A binder at this site has to cover nonpolar side chains on a largely helical surface while also accommodating the charged groups among them, which are costly to take out of water without a partner. The target is a nucleoside triphosphate pyrophosphatase from Alphaproteobacteria, and the binder is a 120-residue nanobody.

Target sequence: MTSGAARLTLASASAIRAAILANAGVAFDVVRPDVDEDAIKKAARAEGLTLPETAQHLADAKALAVRAAGPVLGADQILSFEGQGYDKPRTREEARARLALLQGRPHTLINALTIAREGRVVFRHLEEPRLFMRALSPAEIDAYLDAAGPDILASVGAYQVEALGARLFERIEGDYFAVLGLSLHPVLGYLRRAGLLAF

Starting nanobody: EVQVVESGGGLVQPGGSLRLSCAASGFPFSFADYIIGWYRQAPGNQHERVAIIAFEGRTIYPDSVKGRFTISRDNAKNTGYLQMNSLKSEDTAVYYCAAFFLGPKSQRYWGQGTQVTVSS

Residues are numbered sequentially along each chain, not by an antibody scheme. Nothing here is measured: both the structures and the effects on binding are computed predictions. Each mutant is made from, and compared with, the best design so far, called the template.

F55M changes a CDR2 phenylalanine that rests against the target's Gln56, His57 and Arg124. When it is applied, binding is predicted to strengthen greatly. Methionine keeps the same partners, while binder Pro104 gains contact with target Leu64 and binder Asp33 leaves target Val121. A flexible chain may settle among these polar residues more easily than a rigid ring. This mutant becomes the template.

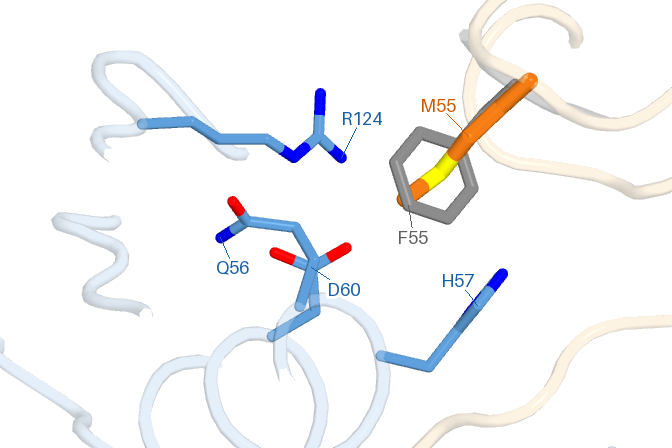
F55M beside target Gln56, His57, Asp60 and Arg124, with the old side chain gray, the new one orange and target residues blue. Dashes in these pictures mark polar contacts in a single prediction; the text counts only contacts that most of the models share.

D33Y/P104G replaces a CDR1 aspartate that forms a salt bridge with target Arg124 and a CDR3 proline lying against target Ala61, Leu64 and Ala65. For this mutant, the modelled interface binds far worse. No reliable complex emerges, so the cause is uncertain: losing the charge pair, loosening the loop, or both could be responsible.

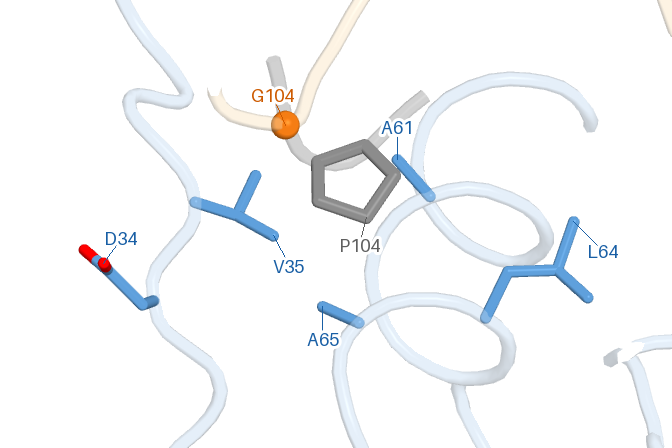
P104G near target Ala61, Leu64 and Ala65.

I35L/R58Y alters binder Ile35, which touches target Leu49 and His57, and binder Arg58, which pairs with target Glu53 and hydrogen-bonds to the backbone of target Gly48. The pair is expected to make a much looser binder than the template. The nanobody cannot be placed with confidence, and the change in branching cannot be separated from the loss of charge.

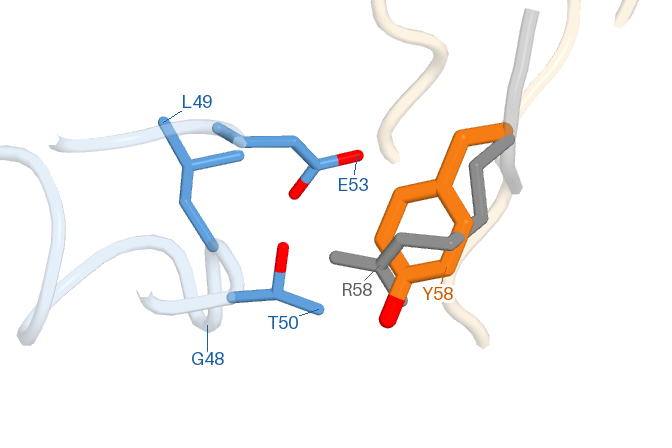
R58Y laid onto the template's pose, near target Gly48, Leu49, Thr50 and Glu53.

G103V adds a branched side chain to a CDR3 glycine that grazes target Ile40 and Ala61. Carrying it, the binder is severely impaired in predicted binding and has no dependable placement. There may be too little room for valine, or the loop may need backbone angles that glycine adopts more readily.

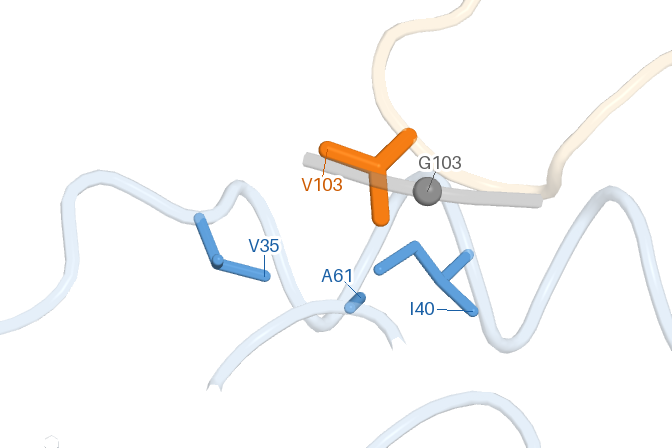
G103V near target Val35, Ile40 and Ala61.

I60P/G103Y puts tyrosine at that same glycine and proline at CDR2 Ile60, which lies against target Gly48. Versus the template, this mutant is computed to bind far worse. Its position on the target is unresolved. The result fits a need for glycine at 103, although proline could also distort CDR2.

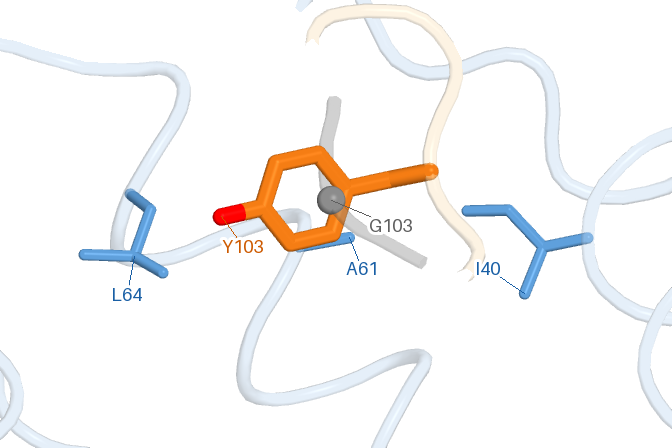
G103Y near target Ile40, Ala61 and Leu64.

I35Y enlarges the CDR1 side chain that meets target Leu49 and His57. With this mutation, the hold on the target is expected to weaken sharply. There is no trustworthy structure to inspect, but a phenol ring plausibly exceeds the space that isoleucine fills.

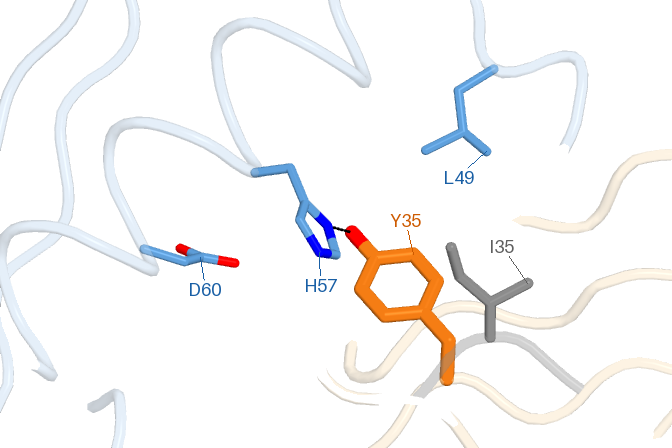
I35Y beside target Leu49, His57 and Asp60.

S106V replaces a CDR3 serine that only brushes target Ile40. For this mutant, the predicted interface binds far better. Valine sits against target Ala39 and Ile40, probably giving that nonpolar patch a better cover than a hydroxyl can. Elsewhere, binder Ile52 meets target Glu47, binder Leu102 gains contact with target Ile40, and binder Pro104 forms a backbone-to-backbone hydrogen bond with target Asp36. S106V joins F55M in the template.

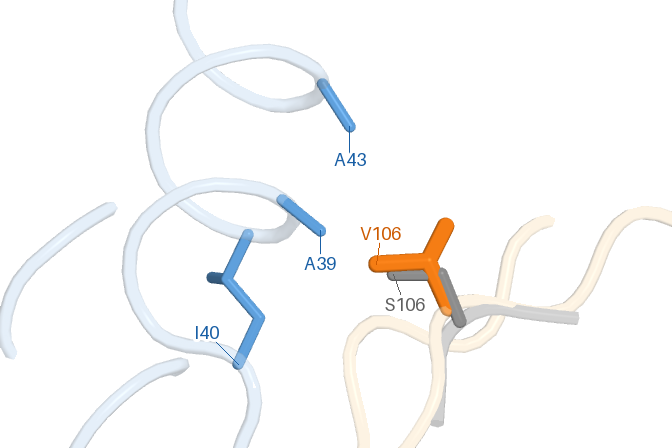
S106V beside target Ala39, Ile40 and Ala43.

D33A/L102S changes the aspartate paired with target Arg124 and a CDR3 leucine nestled among target Ile40, Ala44 and His57. Together they make a far looser binder in the prediction. Ala33 retains only glancing contacts, while Ser102 keeps target Ile40 and makes a backbone hydrogen bond to target His57 but loses Ala44. New contacts, including a salt bridge from binder Glu56 to target Arg124, apparently fail to compensate. Either mutation could account for the loss.

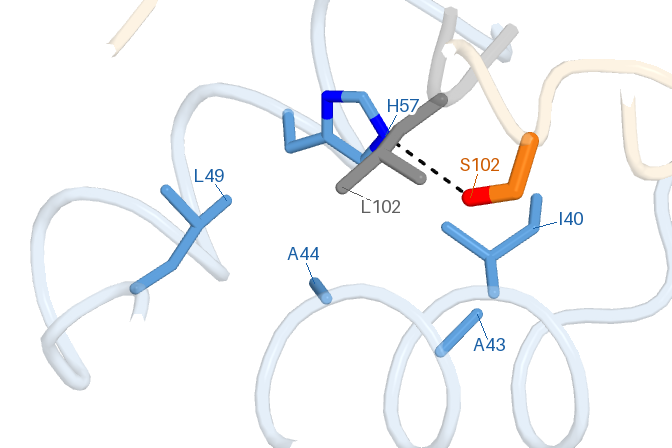
L102S among target Ile40, Ala43, Ala44, Leu49 and His57.

L102I/P104A reshapes that leucine and replaces the proline that touches target Asp36, Ala61, Leu64 and Ala65. Carrying both, the binder is heavily impaired in modelled binding. Ile102 no longer reaches target Ala44, and Ala104 loses both the close packing and the backbone hydrogen bond. Both new residues are nonpolar, suggesting that shape or rigidity also matters in this loop.

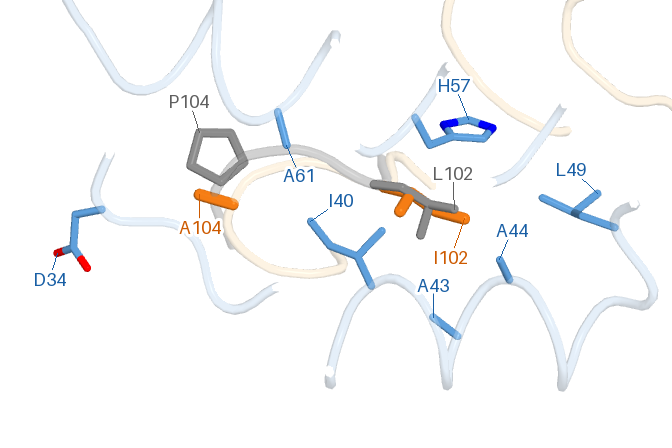
L102I/P104A near target Asp34, Ile40, Ala44, His57 and Ala61.

L102Y puts a ring where leucine meets target Ile40, Ala44 and His57. Against the template, it is predicted to bind much worse. Tyrosine keeps those partners, adds target Ala43 and Leu49, and hydrogen-bonds to the Ala43 backbone. However, binder Ile52 loses target Glu47 and binder Pro104 loses target Ala61. The ring may push its surroundings out of register, so extra local contacts need not mean a better fit.

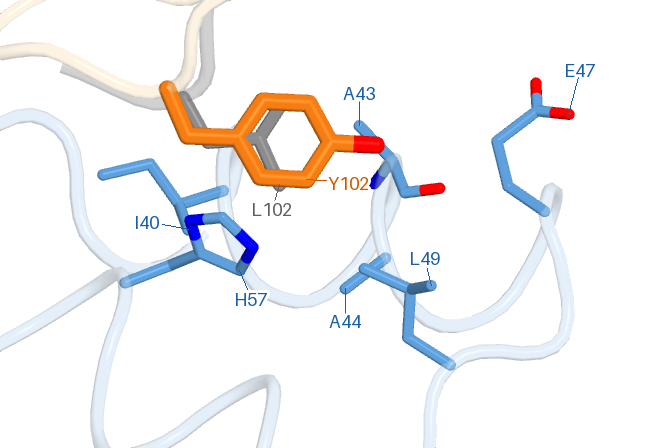
L102Y among target Ile40, Ala43, Ala44, Leu49 and His57.

F29Y/F100L changes a CDR1 phenylalanine on target Leu64 and a CDR3 phenylalanine on target Glu47. When both are applied, binding is expected to strengthen. Tyr29 stays on target Leu64, and Leu100 only skims target Glu47. These contacts neither explain the gain nor show which mutation supplies it. Both pass into the template.

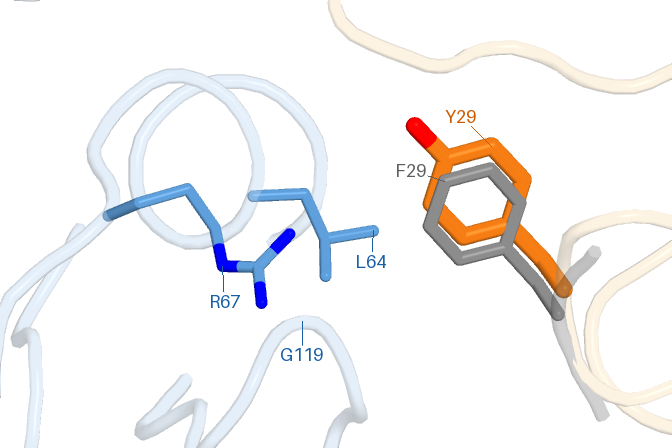
F29Y near target Leu64, Arg67 and Gly119.

I60V shortens the binder side chain resting on target Gly48. For this mutant, the computed interface binds about the same. Valine makes only light contact with target Glu47 and Gly48, while binder Arg58 settles against target Thr50 and Glu53, perhaps offsetting the loss. The template keeps Ile60.

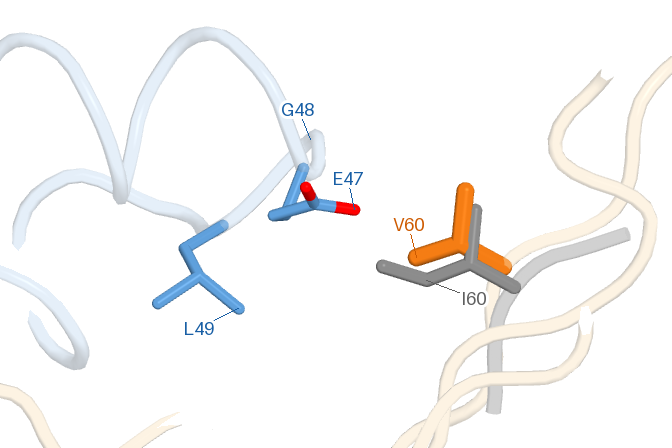
I60V near target Glu47, Gly48 and Leu49.

V106Y replaces the valine covering target Ala39 and Ile40. It is predicted to make a looser binder than the template. Tyrosine lies against target Ala43 instead, which suggests that the ring is too long for the patch that valine occupies.

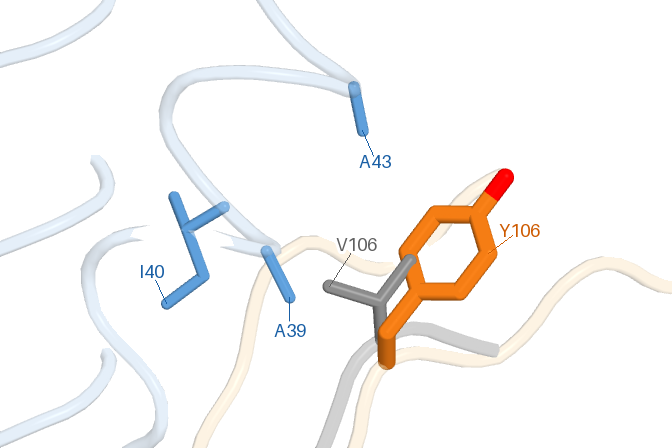
V106Y beside target Ala39, Ile40 and Ala43.

L100I moves the branch point of the leucine that skims target Glu47. Carrying it, the binder is essentially unchanged in predicted binding. Isoleucine makes fuller contact with that glutamate, as phenylalanine does, so packing here seems to count for little. Leu100 stays.

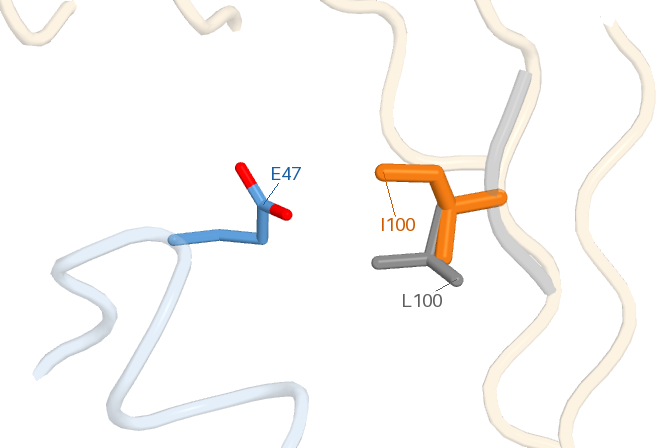
L100I beside target Glu47.

I35V/I60K trims the isoleucine on target Leu49 and His57 and puts a charge at the position on target Gly48. Versus the template, it is modelled to bind about equally well. Val35 keeps only target Leu49, and Lys60 scarcely reaches target Gly48. Binder Arg49 loses its salt bridge to target Glu47, but added packing by binder Arg58 and Leu100 may balance these losses. Neither mutation is kept.

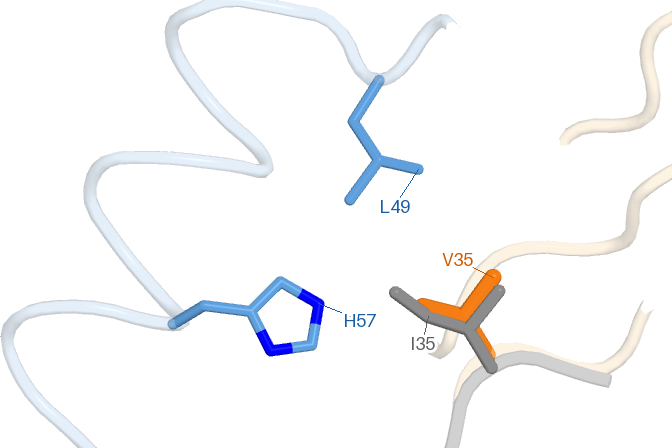
I35V beside target Leu49 and His57.

R58Y, now on its own, replaces the arginine that engages target Glu53 and the backbone of target Gly48. When it is applied, predicted binding weakens. Tyrosine leans on target Thr50 and Glu53 but makes neither the salt bridge nor the hydrogen bond, and packing appears to be an incomplete substitute for them.

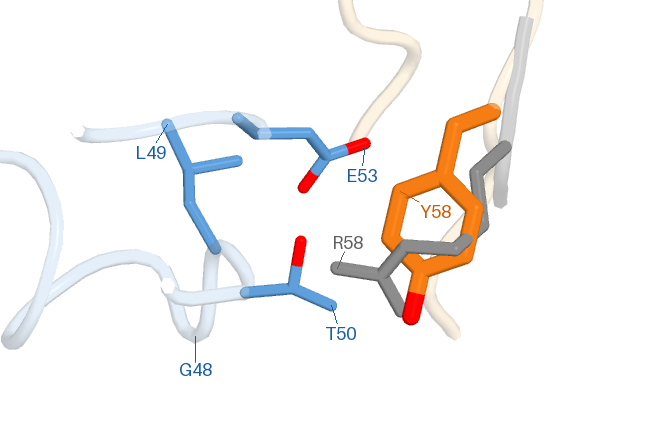
R58Y near target Gly48, Leu49, Thr50 and Glu53.

The best design of the series is F29Y/F55M/F100L/S106V, which has a confidently modelled interface and is predicted to bind far better than the starting nanobody.

Final sequence: EVQVVESGGGLVQPGGSLRLSCAASGFPYSFADYIIGWYRQAPGNQHERVAIIAMEGRTIYPDSVKGRFTISRDNAKNTGYLQMNSLKSEDTAVYYCAALFLGPKVQRYWGQGTQVTVSS

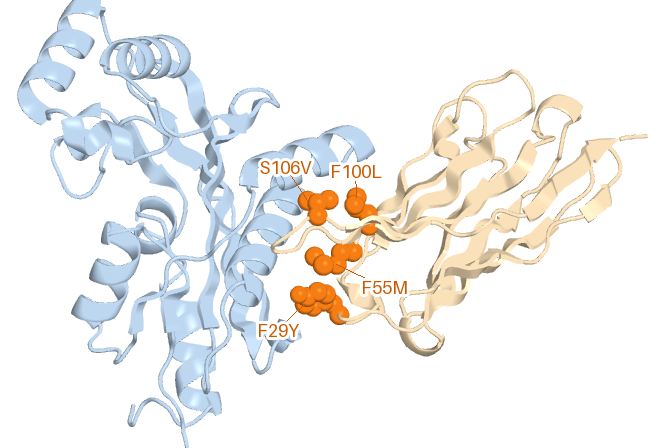
The final complex, with the target pale blue, the binder pale orange and the side chains that differ from the start as orange spheres.

Against this target, the predictions favor closely fitted nonpolar side chains on the helices. In CDR3, that means leucine at 102 against target Ile40, Ala44 and His57, and compact valine at 106 on target Ala39 and Ile40. Between them belong Gly103 and probably Pro104, although the proline is only changed alongside other mutations. Flexible methionine is preferred to phenylalanine at binder position 55, and a modest aliphatic residue suits position 35. Binder Tyr29 and Phe101 cover target Leu64.

Around this packing, the favored design pairs charges: binder Asp33 with target Arg124, binder Arg58 with target Glu53, and binder Arg49 and Arg108 with target Glu47, which also hydrogen-bonds to binder Tyr39. Binder positions 60 and 100 tolerate some variation. The predictions argue against tyrosine at binder positions 35, 58, 102 and 106, against bulk at 103, and against adding contacts at the expense of the existing fit.